Nanobody variants against a GNAT family N-acetyltransferase

The target is a GNAT family N-acetyltransferase, a type of enzyme that transfers acetyl groups from acetyl-CoA to amines.

Target sequence: MSEPMSSIKEVSLRRATVADAESIAKVRIESWLACYRGIIPDSYLDEMKLEDSVLHWRTILEALAVAGERICVFVAESEGQIIGFASGMLLPESKLGIEAELTALYLRPAWQRSGIGRRMLQKVAKVFQAQGVNNLLAWVISDNAAARNFYEDLGGALLREQDFNWDGLELKEAAYGWKDLSILMASVHALPTSLALH

Starting nanobody (VHH) sequence: ELQLVESGGGLVQAGGSLTVSCAASGSTISRHLMGWSRQAPGKERELVAEILGRGRTNYADTVKGRFTISRDNAKNTLYLQMNSLKPEDTAMYYCAANKYIRLSERFQLYWGQGTQVTVSG

This is the structural model for those sequences.
Amino acid sequence: MSEPMSSIKEVSLRRATVADAESIAKVRIESWLACYRGIIPDSYLDEMKLEDSVLHWRTILEALAVAGERICVFVAESEGQIIGFASGMLLPESKLGIEAELTALYLRPAWQRSGIGRRMLQKVAKVFQAQGVNNLLAWVISDNAAARNFYEDLGGALLREQDFNWDGLELKEAAYGWKDLSILMASVHALPTSLALH
Amino acid sequence: ELQLVESGGGLVQAGGSLTVSCAASGSTISRHLMGWSRQAPGKERELVAEILGRGRTNYADTVKGRFTISRDNAKNTLYLQMNSLKPEDTAMYYCAANKYIRLSERFQLYWGQGTQVTVSG
């Protein structure tokens, strides 16, 4: 098959609405199944229910109407299809000298090497910059090498690694931070251009 | 797990003052984004005030300068001091908390049952 090289499908980034809940849930499940085999037990991955995830995201998106700008959710859309999403929040207490956190960043596998992840991260960061916050934190499972490389390529610094008990699983997580968002906002070259696109 | 109980509502004359409280149990409010919303009869619920990291606060335009949100982490309690009350401030006042759970992408939203504030005048 011919690679999708120059075929630059138009991708728009916009705020999520309640109508996006099902699409967000599908992207998350697809991304988890692609990303976390070998890290999260198969029994957990195979038992994820779309209906539960849809209800969960509807609840979040309905709550955004009263949350102000302290929580944000963006979707990436191409040809009427949601292909990724990102979310962030202001922290109720500073952590590691940082006041905001990227709470989710997922792309469907076919889109992960296209610069869209960087664009979504920058959108989330801009929401908090507009509120006077010039820093951002992201946690990642330590064994997720692709995500760690992504943050490092965008100038994120490893700030901490720690044990993390999640739903009975003993995992390890890494915190990446931008103590000055200017590095993140200037990043245009370190991203996915090193990916397997020709 | 987090439970929120509002108190301190009541009837007050226009121009008066009232403080409402939100006592939290089951978890600490310092781990949550905390705020107050209100709902008047026939209207949609609206954000009134919120308190964020490092003591940042936001207020609805309709209450700026009259209302003050605060919290006491040691008492696990959120407050809303309402001064210069107007009849249009009449509403059920709700305490709200949001908590994010990493990896699960869960924004847990908790509401209290509300406390009624009625401003006559």

The site on the target spans helix residues such as R28, H56 and I60, strand residues such as M89, L90 and F164, and loop residues such as R70 and E99. Numbering is sequential along each chain and follows no antibody scheme. All structures and binding effects here are computed, not measured. Each candidate is built on and compared with the reference, the best design so far, and its mutations carry forward only if it becomes the new reference.

1. The binder changes from S to T at position 30 (CDR1) and N to L at position 98 (CDR3). S30 hydrogen-bonds to target E93, while N98 only grazes target R70 and I71. Predicted affinity rises, and this candidate becomes the reference. T30 keeps the hydrogen bond, and L98 rests against target I71. The added hydrophobic contact is a plausible cause, though neither mutation is tested alone.

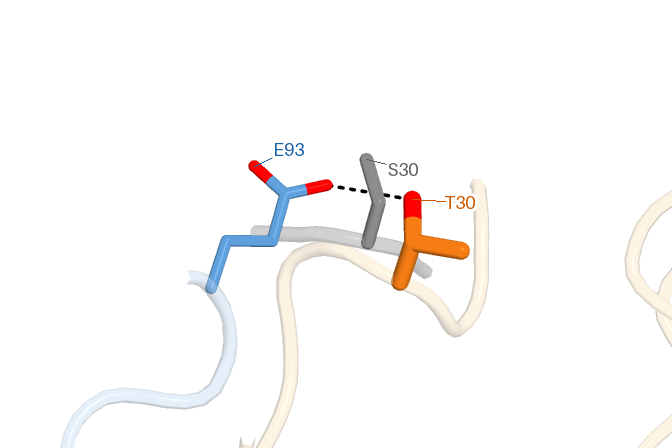
S to T at position 30 beside target E93, with the old side chain gray, the new one orange and the target blue. Here and below, any dashes link polar atoms that lie close in one sampled model; a bond that most other predictions lack is treated as absent in the text.

2. The mutation is E to Q at position 50 (CDR2), where glutamate forms a salt bridge with target R70. Predicted affinity holds level. Q50 still lies against R70 and hydrogen-bonds to the backbone of target A67, which may offset the loss of the charge pair and of hydrogen bonds elsewhere.

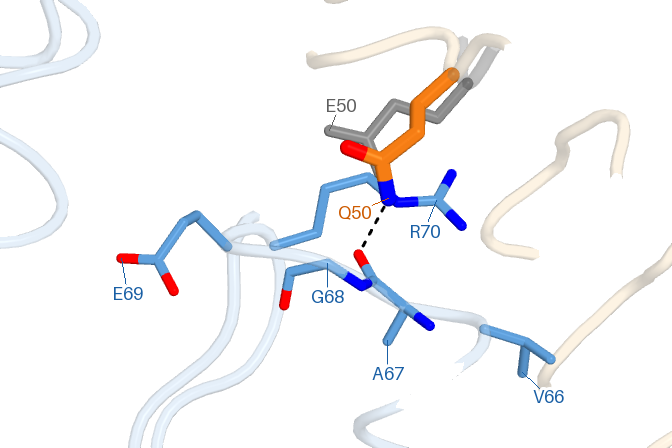
E to Q at position 50, with target residues V66 through R70.

3. Next is N to L at position 58, a CDR2 residue that just reaches target Q131. No real change in affinity is predicted. Leucine makes equally little contact, suggesting that this position is too peripheral for its polarity to matter.

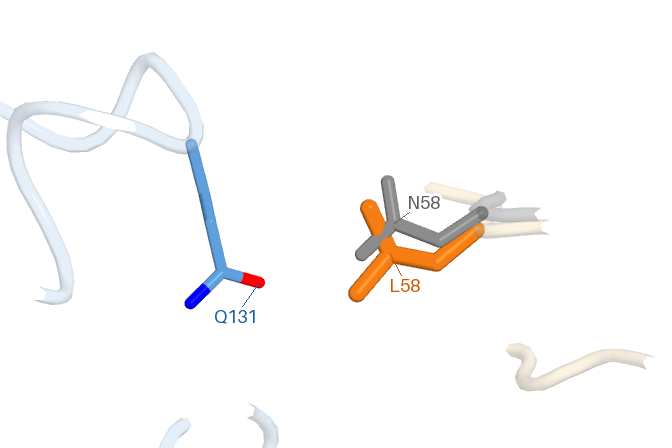
N to L at position 58, near target Q131.

4. This candidate carries L to F at position 103 (CDR3). The leucine sits among target W32, I141, F164, W166 and H198. Expected affinity stays about the same. The ring extends to target W139, V140 and E173, but binder S104 and E105 lose hydrogen bonds as E105 makes new contacts, so gains and losses may cancel.

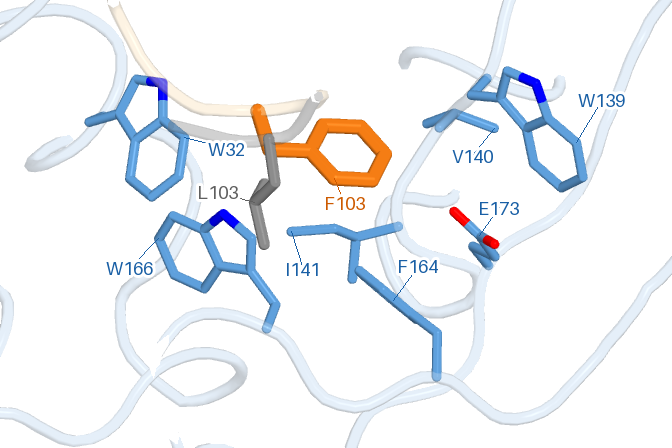
L to F at position 103, among target W32, W139, I141, F164 and W166.

5. CDR3 receives F to L at position 107 and L to I at position 109. F107 contacts target I60 and I71, and L109 contacts target V66. The pair is expected to enhance affinity, and both mutations join the reference. L107 keeps the same partners, I109 moves to target A63, and binder L98 and E105 reach target A67 and W57, respectively. The loop may fit better along the target helix, but the credit cannot be divided between the mutations.

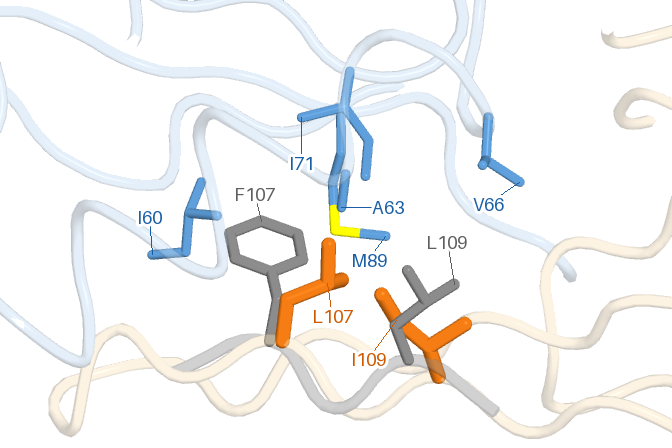
F to L at position 107 and L to I at position 109, with target I60, A63, V66 and I71.

6. The mutations are R to M at position 31 (CDR1) and R to Q at position 106 (CDR3). R31 skims target P92 and E93, while R106 leans on target H56 and hydrogen-bonds to it. Modelled affinity is essentially unchanged. M31 stays at the margin and Q106 touches H56 without the hydrogen bond, so neither positive charge appears essential.

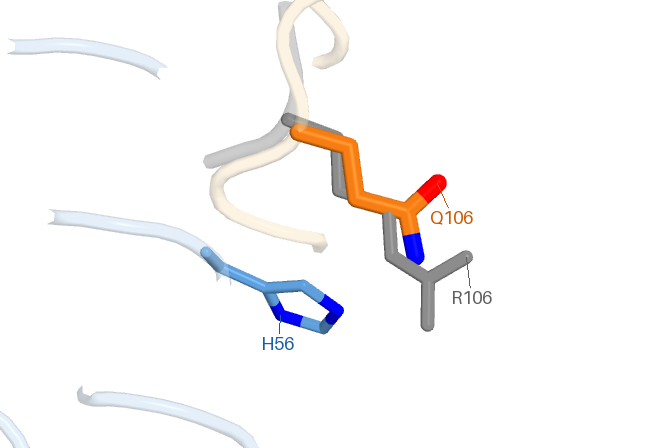
R to Q at position 106, beside target H56.

7. Here L to F at position 33 (CDR1) accompanies E to V at position 105 (CDR3). L33 nestles among target R70, I71, M89 and P92; E105 forms a salt bridge with target R28 and a hydrogen bond with target W57. Predicted affinity falls sharply. The binder can no longer be placed reliably, leaving no new contacts to interpret. The ring may crowd a snug space, and valine cannot pair with arginine; either or both could be responsible.

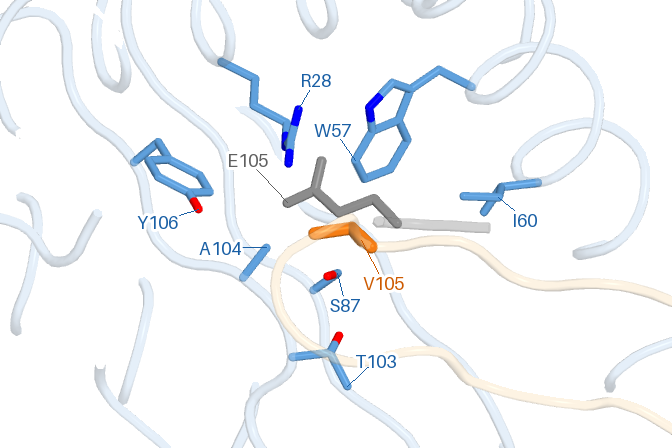
E to V at position 105, with target R28, W57, I60 and Y106.

8. The candidate combines R to K at position 102 and E to D at position 105, both in CDR3. R102 pairs with target E101 and E173 and lies on W139, while E105 engages target R28 and W57. The computed effect on affinity is negligible. K102 retains the salt bridge to E173 and D105 the one to R28. Preserving these charge pairs may be enough, even as other contacts drop away.

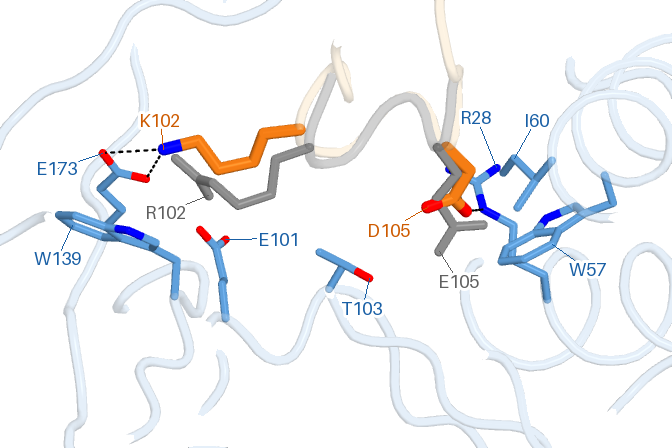
R to K at position 102 and E to D at position 105, with target R28, W57, E101, W139 and E173.

9. In CDR2, R to Y at position 54 replaces an arginine salt-bridged to target E99. Predicted affinity remains comparable. Y54 lies against target E99 and S94 and hydrogen-bonds to the serine, which probably compensates for the missing charge.

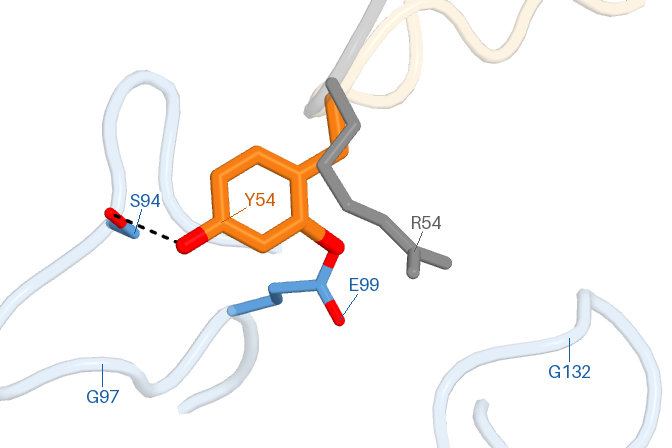
R to Y at position 54, near target S94, G97, E99 and G132.

10. The mutation is H to Y at position 32 (CDR1), where histidine only brushes target P92. Affinity is expected to stay where it is. Tyrosine has the same glancing contact, so the larger ring seems to find nothing more to engage.

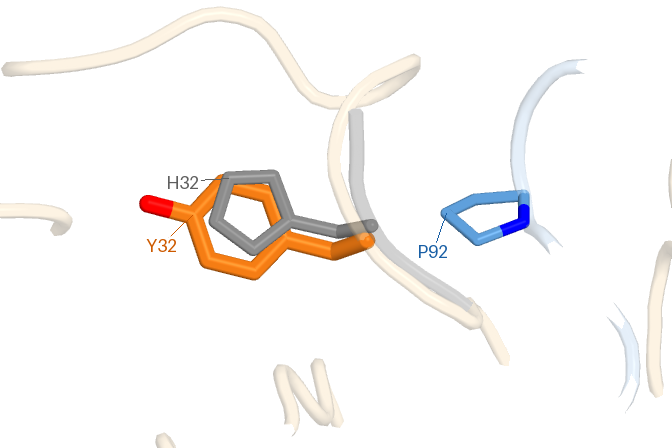
H to Y at position 32, beside target P92.

11. This candidate has L to Y at position 52 (CDR2), whose leucine rests on target R70 and L90. It matches the reference in predicted affinity. Y52 keeps both partners, and neighboring binder G53 gains backbone hydrogen bonds with target L91 and P92. The contacts do not explain why these additions bring no benefit.

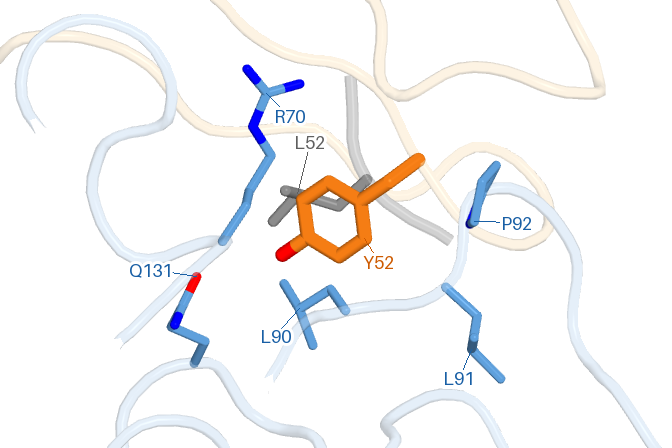
L to Y at position 52, with target R70, L90, L91 and P92.

12. M to Y at position 34 (CDR1) comes with R to H at position 56 (CDR2). The M34 backbone hydrogen-bonds to target R70, and R56 forms a salt bridge with target E99. The combination is expected to reduce affinity. Y34 scarcely meets R70, while H56, shorter and mostly uncharged, finds no lasting partner. Either loss could account for the decline.

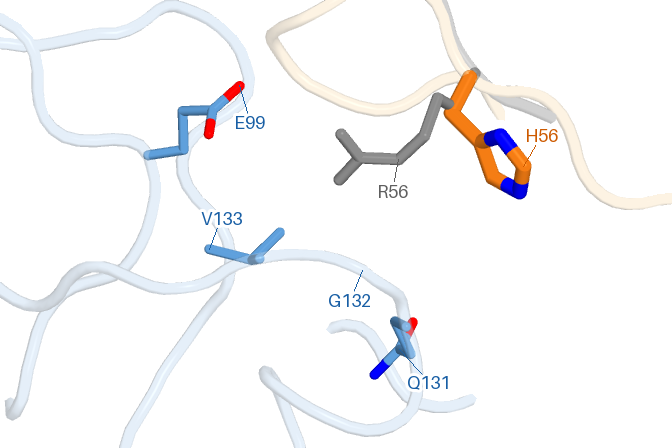
R to H at position 56, near target E99, Q131, G132 and V133.

13. CDR1 receives R to F at position 31 and L to Y at position 33. R31 lies at the fringe by target P92 and E93, whereas L33 is surrounded by target R70, I71, M89 and P92. Predicted affinity falls steeply, and no dependable binding arrangement emerges. Candidate 7 also puts a ring at position 33, which points to crowding there, although each case includes a second mutation.

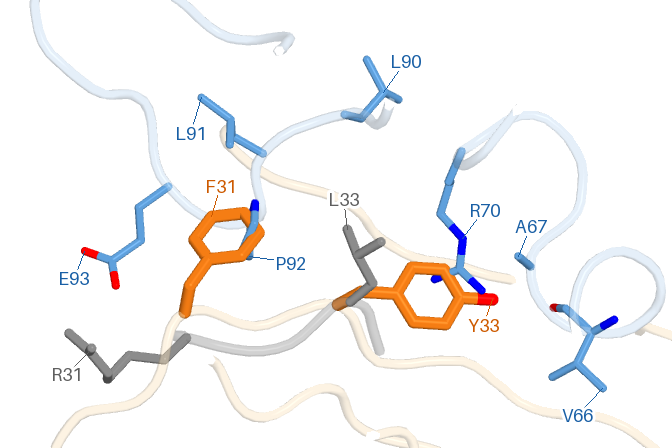
R to F at position 31 and L to Y at position 33, overlaid on the earlier design's pose, with target R70, L90, P92 and E93.

14. The mutation is L to Q at position 103. The leucine contacts target W32, I141, F164 and W166, and its backbone hydrogen-bonds to target R28. Predicted affinity rises, making this the reference. Q103 keeps the F164 contact and forms a backbone-to-backbone hydrogen bond with target D167, while binder R102 gains contact with F164 and binder E105 trades target W57 for H56. Glutamine may favor a different seating of the loop that outweighs the lost hydrophobic contact.

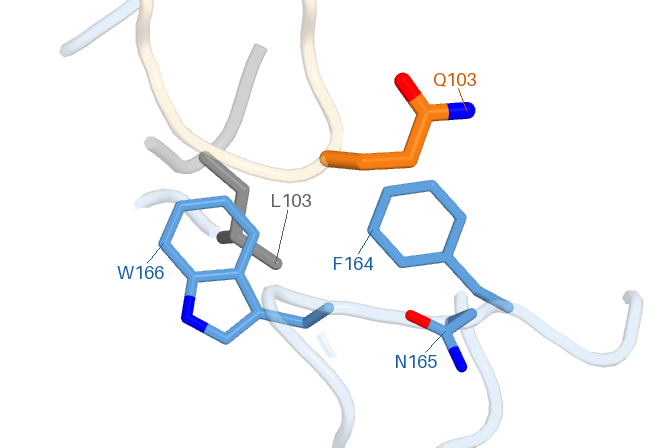
L to Q at position 103, with the old binder overlaid on the new pose, beside target F164, N165 and W166.

15. The candidate pairs L to F at position 98 with Q to Y at position 103. L98 touches target A67, and Q103 engages target F164 and D167. Modelled affinity hardly moves. F98 spreads over target V66, A67 and R70. Y103 gives up the D167 bond but lies across the target patch around W139 and W166 and hydrogen-bonds to target E173. Gains at either position may balance that loss.

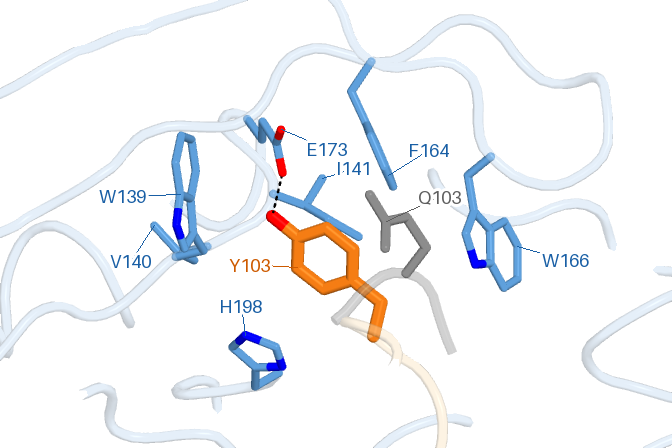
Q to Y at position 103, with the old binder overlaid on the new pose, among target W139, F164, W166 and E173.

16. Q to F at position 103 alone replaces the glutamine that meets target F164 and D167. Predicted affinity falls. F103 covers much the same patch as tyrosine but has no hydroxyl to offer target E173. The D167 bond disappears, as does the contact of binder R102 with F164. Loop placement and polar bonding therefore seem to matter more here than the extent of hydrophobic contact.

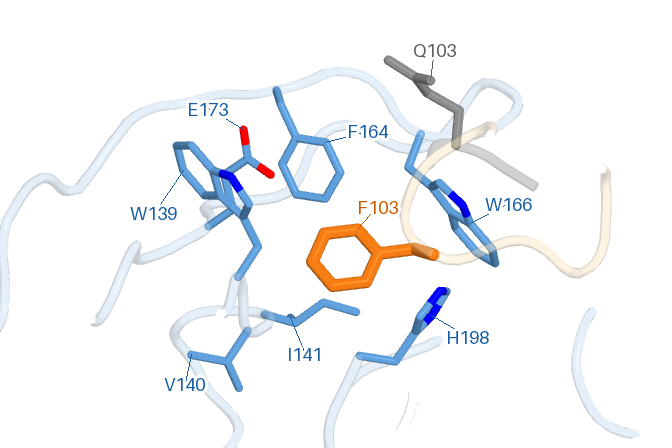
Q to F at position 103, with the old binder overlaid on the new pose, among target W139, I141, F164, W166 and E173.

17. The mutations are M to Q at position 34 and E to D at position 105. M34 bonds through its backbone to target R70, and E105 contacts target R28, H56, Y106 and W166. Together they are expected to reduce affinity greatly. Q34 hydrogen-bonds to R70 and D105 keeps the R28 salt bridge, but the Y106 bond is gone and binder L33 loses target R70, M89 and L90. Since candidate 8 tolerates aspartate, disturbance of CDR1 is the likelier cause, though that candidate has a different background.

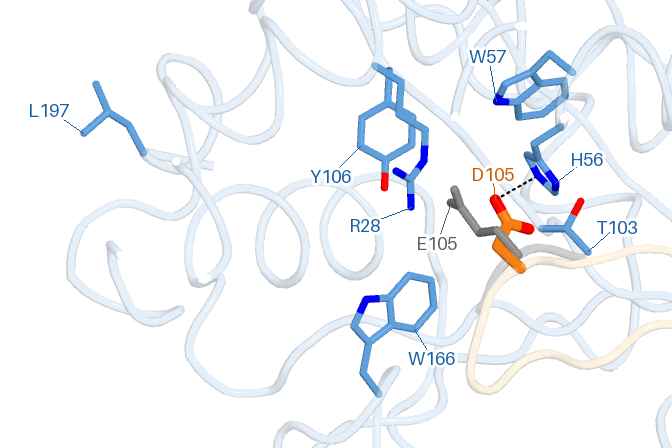
E to D at position 105, with target R28, H56, Y106 and W166.

18. CDR3 receives Y to V at position 100 and L to F at position 107. Y100 lies on target M89 and T103, and L107 on target I60 and I71. The result is a fall in predicted affinity. V100 reaches only M89, while F107 keeps its partners and adds target A63. Valine may be too short for its patch, but restoring phenylalanine could also contribute.

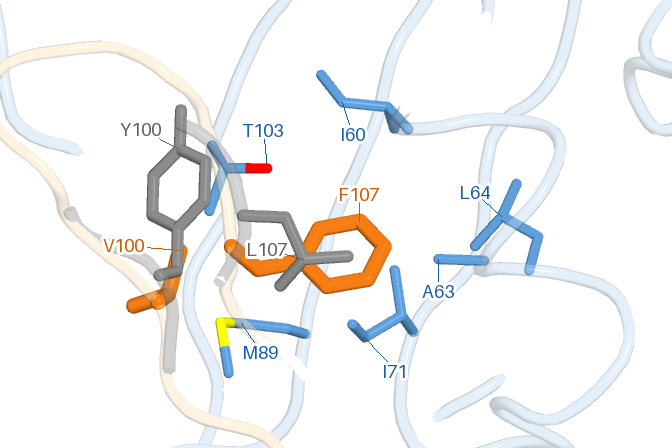
Y to V at position 100 and L to F at position 107, with target I60, A63, I71, M89 and T103.

The best design overall is candidate 14, with predicted affinity far above that of the start and a confidently modelled interface. It carries S to T at position 30, N to L at position 98, L to Q at position 103, F to L at position 107 and L to I at position 109.

Final sequence: ELQLVESGGGLVQAGGSLTVSCAASGSTITRHLMGWSRQAPGKERELVAEILGRGRTNYADTVKGRFTISRDNAKNTLYLQMNSLKPEDTAMYYCAALKYIRQSERLQIYWGQGTQVTVSG

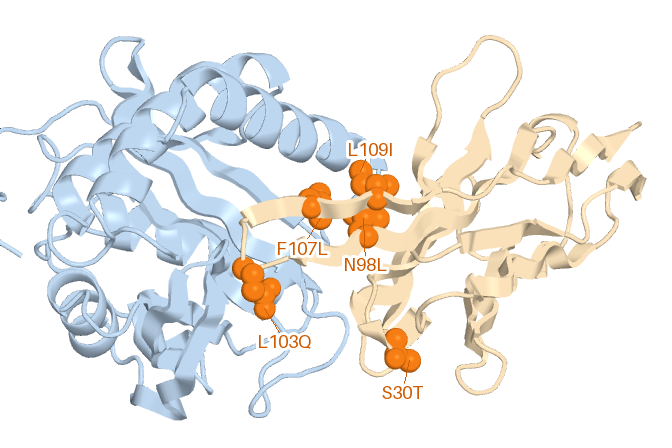
The whole final complex, with the target pale blue, the binder pale orange and side chains that differ from the start as orange spheres.

Against this target, the predictions favor aliphatic side chains on the hydrophobic surfaces: binder L33 against target M89, L90 and P92, and binder L98, L107 and I109 along target I60, A63, A67 and I71. A large residue such as tyrosine appears to suit position 100, spanning target M89 and T103. At position 103, glutamine is preferred to leucine or phenylalanine, probably because of how it lets the backbone meet target D167.

Complementary charges complete the modelled interface, with binder R56 facing target E99, a basic residue at 102 facing target E173, and an acidic one at 105, most safely glutamate, facing target R28. Binder positions 32, 50, 52, 54, 58 and 106 accept the substitutions tried without predicted gain. The predictions argue against aromatic rings at 33, replacing M34, shrinking Y100, and removing the charge at 56 or 105, although each of these cautions rests on paired mutations.